# Substitutions in a minibinder against a DUF4367 protein

The site on the DUF4367 domain-containing protein from Virgibacillus halodenitrificans poses a mixed chemical problem. Aromatic and aliphatic side chains lie among charged groups, across a helical patch, a sheet and a histidine-rich loop. A binder has to cover the nonpolar surface while leaving polar groups with partners or access to water.

Target sequence: MRLREVYNVKKIILSLIISVISCSTVNASTEKPPSYEDMYPEWGYTSINEALSEVEDAFNKELRLPSRVPPIIFTHYFGKFDEPRRSFHAQYVNDRTPANHYKIDVRAAEDGIDFHERQVVDTYKLKNGATANYISLSQHHIGFHALVFNKDEWQYILSVDKRVAATVTPEVLVEIANSIENG

Starting minibinder, 73 residues: DWMDLVKPYIEEVLFEIEDKEDNQNIVVFKSKSGLYKAIIFDKAMQSNFTLQTSKKEAEDYVENLKEWSRKNQ

Predicted complex (target, then binder):
Amino acid sequence: MRLREVYNVKKIILSLIISVISCSTVNASTEKPPSYEDMYPEWGYTSINEALSEVEDAFNKELRLPSRVPPIIFTHYFGKFDEPRRSFHAQYVNDRTPANHYKIDVRAAEDGIDFHERQVVDTYKLKNGATANYISLSQHHIGFHALVFNKDEWQYILSVDKRVAATVTPEVLVEIANSIENG
Amino acid sequence: DWMDLVKPYIEEVLFEIEDKEDNQNIVVFKSKSGLYKAIIFDKAMQSNFTLQTSKKEAEDYVENLKEWSRKNQ
């Protein structure tokens, strides 16, 4: 009880300091208009590690992410825990090469999303024997492909921009999925 | 709801459509920062896919969406 009071006071002081610094940087009339990457923080994204901590606190268990990433260049990395939906979202983006876009979306397998059969392009087997569905998230020429699978009571959805699908193939996504360590 | 987070960044909407078959809302726009973007909001995932494009890629994508819309009314 007393530790919570001291902790809350420290949070308030830190918040005030952050607000003052933020105000100083935002008030400049010559600031560039918000970039594509500025939208993610305003949408509640922070770091991947911070979002992972929030997931692990909410579920009282570890969420393991792939140790491998797609073989394309990213410049920014964002993570978010959507508390109302209890879902984790990571965004890997490139401010110079917009097609270099990769997402990791995770939720408890019991709350997993059922994709329509027409969305399934192909199926793959992971090294642990689980089936992974390779799907098209839209019927449009521009959009995302995703690999969907369950592991350790999580549903993972690994998505890439269709414009990079010749490089980030479904086989590459399977290799990324296989890089998730067993808990 | 999802558009409320996006509207502050929009200078000009180029095209907007609901894809009922894939359960998605799509908006293609020019941002206030001068960038061309498309947002695909997946209603099942309650998560967005955000694409930054060139002006030409955005115009081509709008043409693709219009063609799709005519075929799938």

All structures and binding effects here are computed, not measured, and may be mistaken. Each design is made from, and compared with, the baseline, meaning the best variant so far. Substitutions are always in the binder.

## F49V, E57L and N64Q

F49V, E57L and N64Q together rank far worse than the start. In strand 4, F49 lies against target K103, L137 and F144. In helix 2, E57 grazes target R163 and N64 hydrogen-bonds to target H141. The variant cannot be placed reliably, so its contacts are unknown. Valine may be too small for position 49, but the other substitutions could contribute.

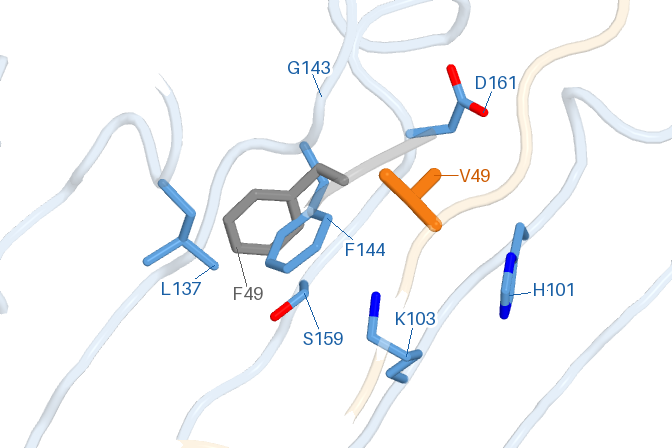
F49V near target K103, L137 and F144, with the old side chain gray, the new one orange and target residues blue. Dashes in these pictures mark polar contacts in a single prediction; the discussion ignores those that don't recur across predictions.

## S47T and F49L

Pairing S47T with F49L leaves predicted binding about the same. Leucine reaches the same target residues as phenylalanine, suggesting that a ring is not essential. Nearby in strand 4, threonine replaces serine's hydrogen bond to target K103 with glancing contacts.

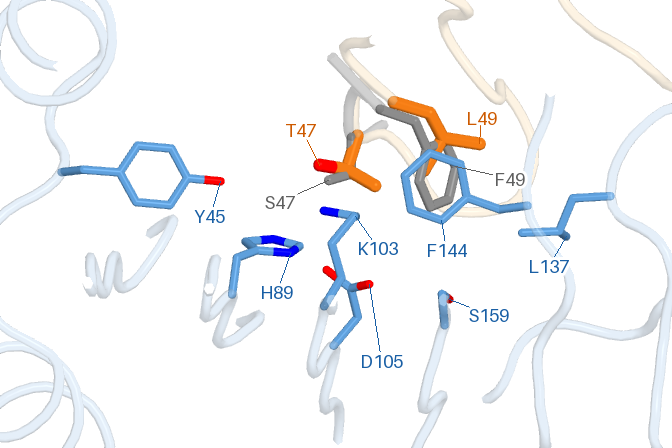
S47T and F49L beside target H89, K103, L137 and F144.

## V6L

V6L ranks level with the baseline. This helix 1 valine only brushes target W43, and leucine adds an equally faint contact with target M39. The binder shifts, losing L5's backbone hydrogen bond to target W43.

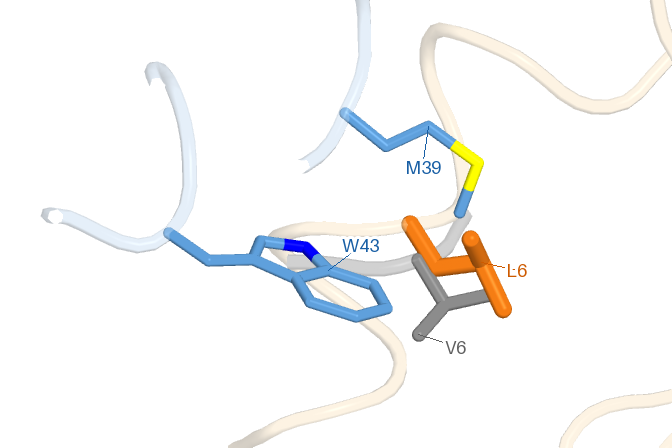
V6L next to target M39 and W43.

## E21V and Q46E

E21V with Q46E makes no appreciable difference in silico. Loop position 21 bonds to target R118 through its backbone, which valine preserves. In strand 4, E46 turns a hydrogen bond with target R85 into a salt bridge, but binder D22 loses its bridge to target R118, possibly offsetting the gain.

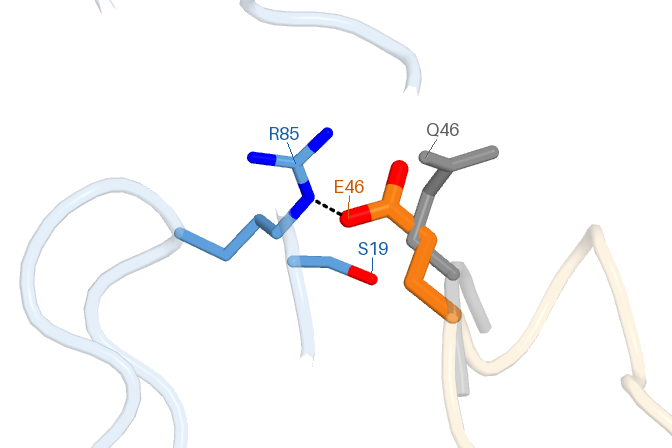
Q46E with target S19 and R85.

## T50L and N64E

T50L plus N64E is predicted to strengthen binding and becomes the baseline. L50 keeps the strand 4 backbone hydrogen bond to target H101 and adds contact with target M39 and W43, nonpolar partners that suit leucine. E64 lies against target H140 and H141 and bonds to the latter's backbone. The binder also shifts, and neither substitution can be credited alone.

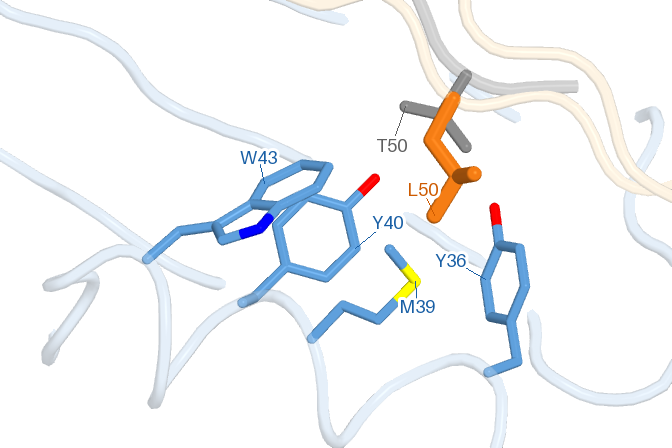
T50L near target M39 and W43, with the old binder superimposed on the new pose.

## D22L and A44I

The loop substitutions D22L and A44I leave the ranking essentially unchanged. L22 gives up hydrogen bonds to target Q139 while reaching target H116 and Q119, and I44 meets target I113 more fully than alanine does. Added packing may simply balance lost polar contacts.

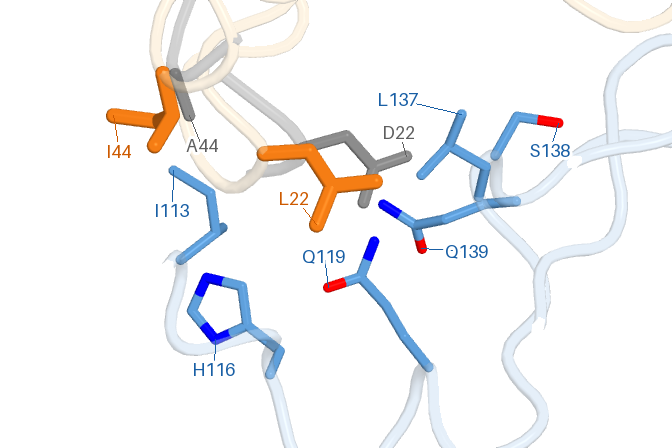
D22L and A44I near target I113, H116, Q119 and Q139, with the old binder overlaid on the new pose.

## L51I

L51I outperforms the baseline by a wide margin in silico and is carried forward. This strand 4 side chain keeps its contact with target F144 and exchanges target G143 for I142. Beta-branched residues favor strands, and this one may also fit the nonpolar surface better, though the modest contact change hardly explains so large an effect.

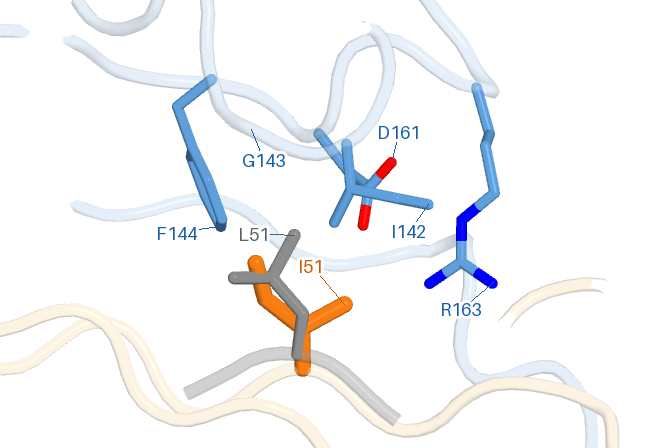
L51I beside target I142, G143 and F144.

## K37Y and A44N

K37Y and A44N together are predicted to improve binding, and both join the baseline. In strand 3, lysine only skims target M39, whereas tyrosine rests against target Y36 and M39 and bonds to the Y36 backbone. N44 gains a hydrogen bond to the backbone of target D114. Either could account for the gain, as could the accompanying shift in pose.

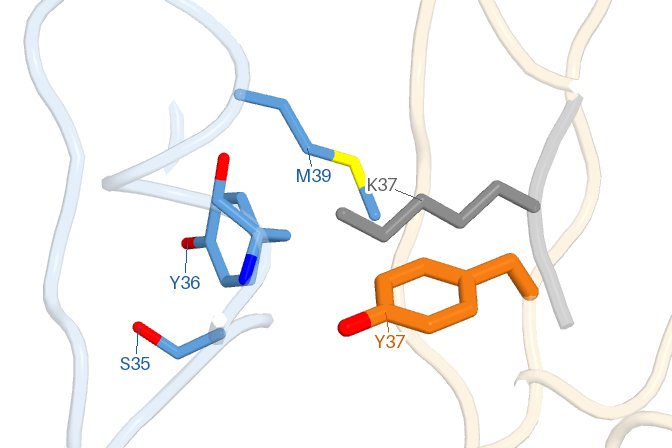
K37Y alongside target S35, Y36 and M39.

## W2E

W2E is neutral in silico. Neither side chain makes lasting target contact from this loop near the N terminus, which probably explains why such different chemistry is tolerated.

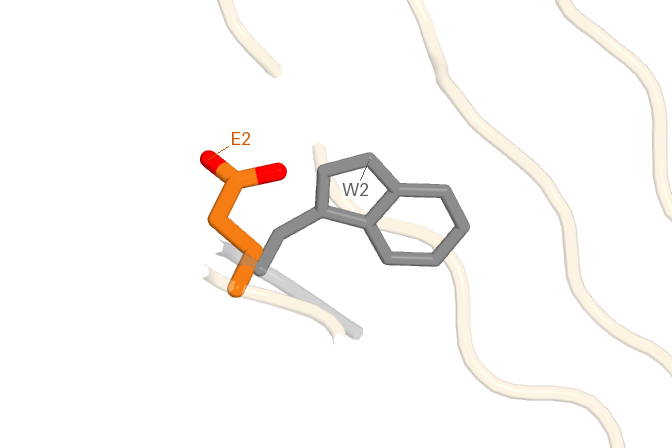
W2E, with no target residue near enough to draw.

## D22E and M45D

D22E with M45D is predicted to weaken binding severely. The loop methionine sits among target F115, L137 and I157. Aspartate leaves that cluster for a salt bridge with target R107 and contact with I113, while E22 bridges to target R118 and the binder shifts. The new charge pairs apparently cannot repay the lost hydrophobic packing, although M45D is not tested alone.

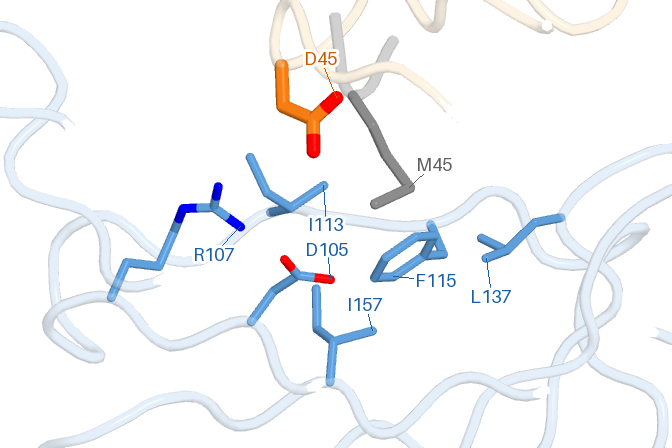
M45D among target R107, I113, F115, L137 and I157.

## I39F, S47T and T53L

The design with I39F, S47T and T53L ranks better, so all three are kept. Loop residue L53 settles against target I142, which threonine scarcely reaches. F39 in strand 3 remains marginal to target W43, and T47 only brushes target H89 and D105. Leucine is a plausible contributor, but the pose moves and its effect is not isolated.

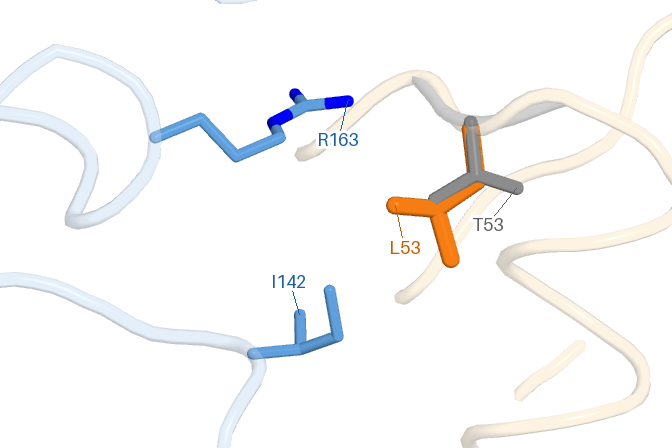
T53L near target I142 and R163, with the old binder aligned to the new pose.

## K20A, F49P and D60T

Combining K20A, F49P and D60T is predicted to impair binding greatly. Proline loses the contacts with target K103, L137 and F144, and neighboring L50 loses its backbone bond to target H101. Lacking an amide hydrogen, proline probably disrupts strand 4 as well. Positions 20, in a loop, and 60, in helix 2, have little or no target contact either way.

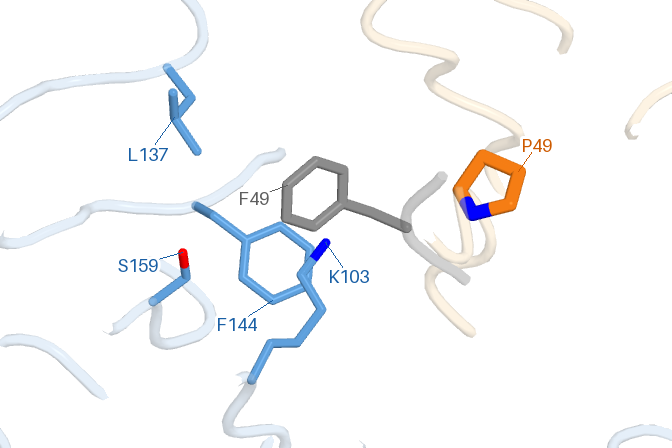
F49P with target K103, L137, F144 and S159.

## Y61F

Y61F ranks alongside the baseline. Both rings lie against target H140, H141 and I142 from helix 2, so the hydroxyl appears dispensable.

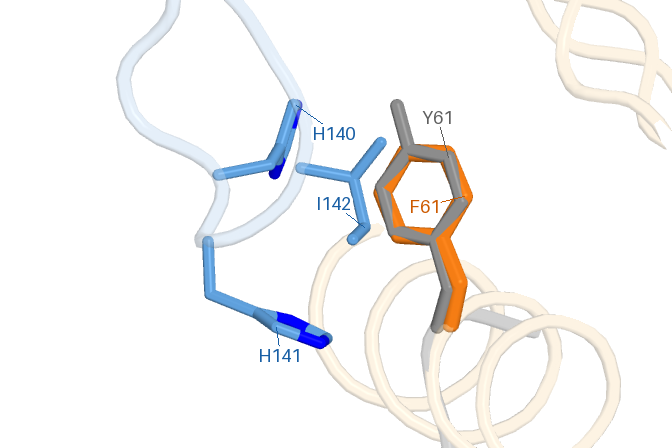
Y61F beside target H140, H141 and I142.

## V6Y and D22W

V6Y with D22W underperforms in silico. Y6 retains valine's contact with target W43. W22 spreads over target Q119 and S136 through Q139 but forfeits aspartate's salt bridge to target R118 and hydrogen bonds to Q139. Since leucine is tolerated at 22 on an earlier baseline, added bulk at either position may matter more than lost charge, and the binder does shift.

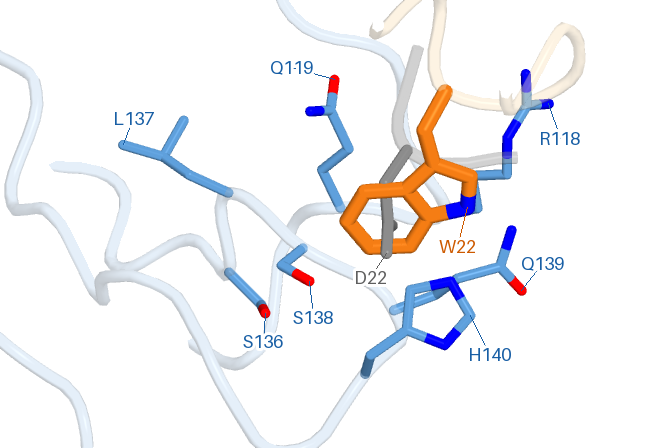
D22W near target R118, Q119, S138 and Q139.

## D42S, E57Q and E64G

With D42S, E57Q and E64G, the design ranks worse. G64 loses all of glutamate's contacts with target H140 and H141 and may destabilize helix 2. Q57 reduces a salt bridge with target R163 to a hydrogen bond, and S42 in strand 3 drops a faint contact with target L137. These losses cannot be separated.

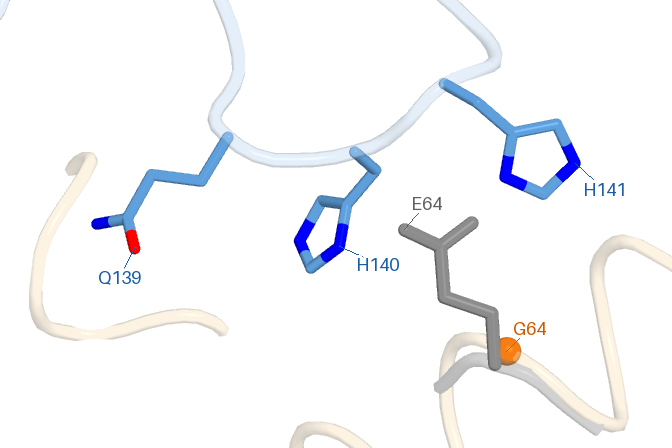
E64G next to target Q139, H140 and H141.

## E18R, L53Y and E64A

E18R, L53Y and E64A together underperform heavily in silico. Alanine suits a helix but also loses target H140 and H141, suggesting that the side chain at 64 matters. Y53 keeps target I142 and adds R163, and its bulk may contribute to the shifted pose. Position 18 in strand 1 stays off the interface.

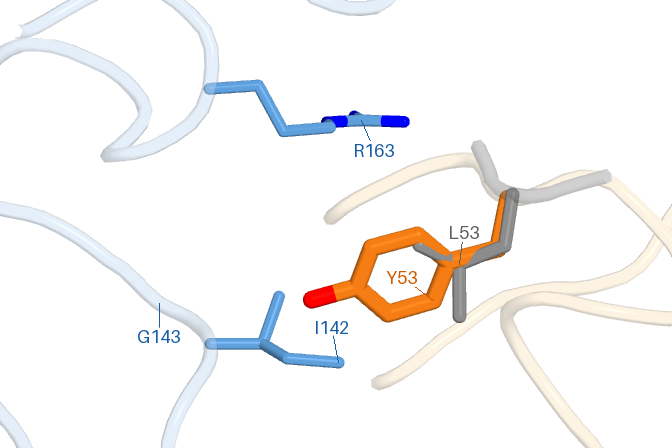
L53Y with target I142, G143 and R163.

## Y9M, E16L and S33D

Y9M, E16L and S33D are jointly predicted to weaken binding sharply. In helix 1, Y9 covers target P34 and M39, whereas methionine meets target W43. Loop residue S33 lies against target P33 and P34, a nonpolar surface that the charged aspartate leaves. L16 in strand 1 merely grazes target I13. The binder shifts, perhaps because its hold on the prolines changes.

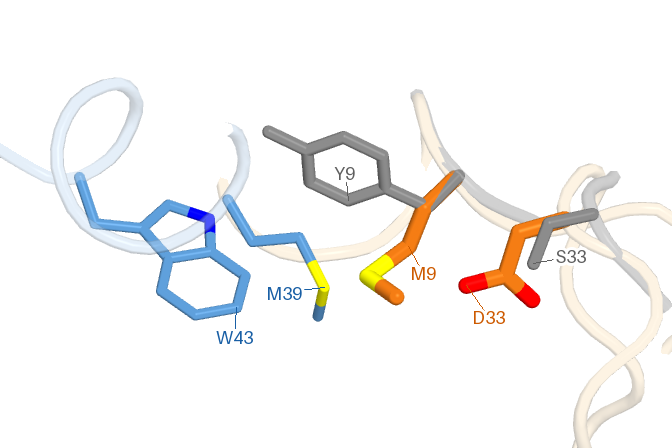
Y9M and S33D near target M39 and W43, with the old binder superimposed on the new pose.

## F49Y, L50I and Q73V

F49Y, L50I and Q73V produce no clear change in ranking and are not kept. Y49 preserves phenylalanine's partners. I50 stays on target W43 and trades target M39 for Y36 and Y40, though its backbone bond to target H101 disappears. Terminal position 73 makes no lasting contact in either form.

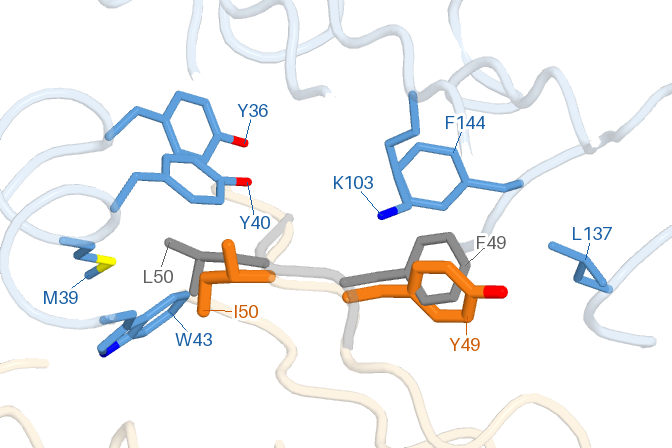
F49Y and L50I among target Y36, Y40, W43, K103, L137 and F144.

## The resulting design

Best-ranked sequence: DWMDLVKPYIEEVLFEIEDKEDNQNIVVFKSKSGLYYAFIFDKNMQTNFLIQLSKKEAEDYVEELKEWSRKNQ

This design carries K37Y, I39F, A44N, S47T, T50L, L51I, T53L and N64E. It ranks far better than the start, and its interface is modelled with confidence.

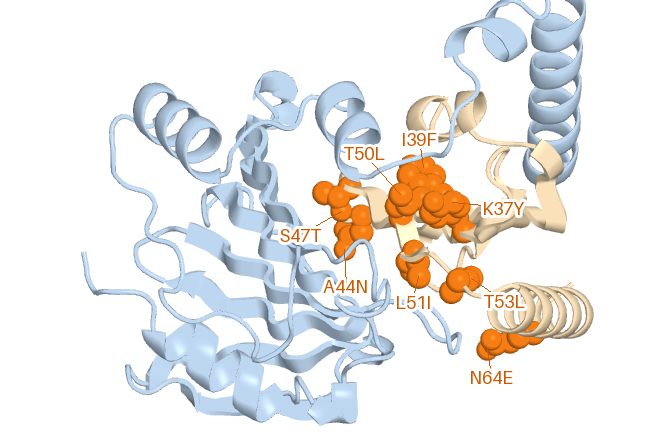
The whole final complex, with the target pale blue, the binder pale orange and side chains that differ from the start as orange spheres.

## What this target wants from a binder

The predictions favor a strand 4 that bonds through its backbone to target H101 and K103 and presents sizable hydrophobic side chains. Position 49 accepts phenylalanine, leucine or tyrosine against target L137 and F144, and position 50 accepts leucine or isoleucine against target W43. Isoleucine at 51 is the only gain isolated to one substitution. On either side, the favored design places M45 in the target's F115, L137 and I157 cluster and L53 on target I142.

Around this core, the predictions favor an aromatic ring at 61 and glutamate at 64 facing the target's histidines, with Y37 and N44 as a beneficial pair. They also support keeping Y9 and S33 by the target's prolines, and D22 and E57 by its arginines.

The warnings all come from combined substitutions and are therefore tentative: avoid proline or valine at 49, aspartate at 45 or 33, very small residues at 64, and bulky aromatics at 6, 22 or 53. New salt bridges alone are a poor guide to predicted binding here, especially when they replace hydrophobic packing.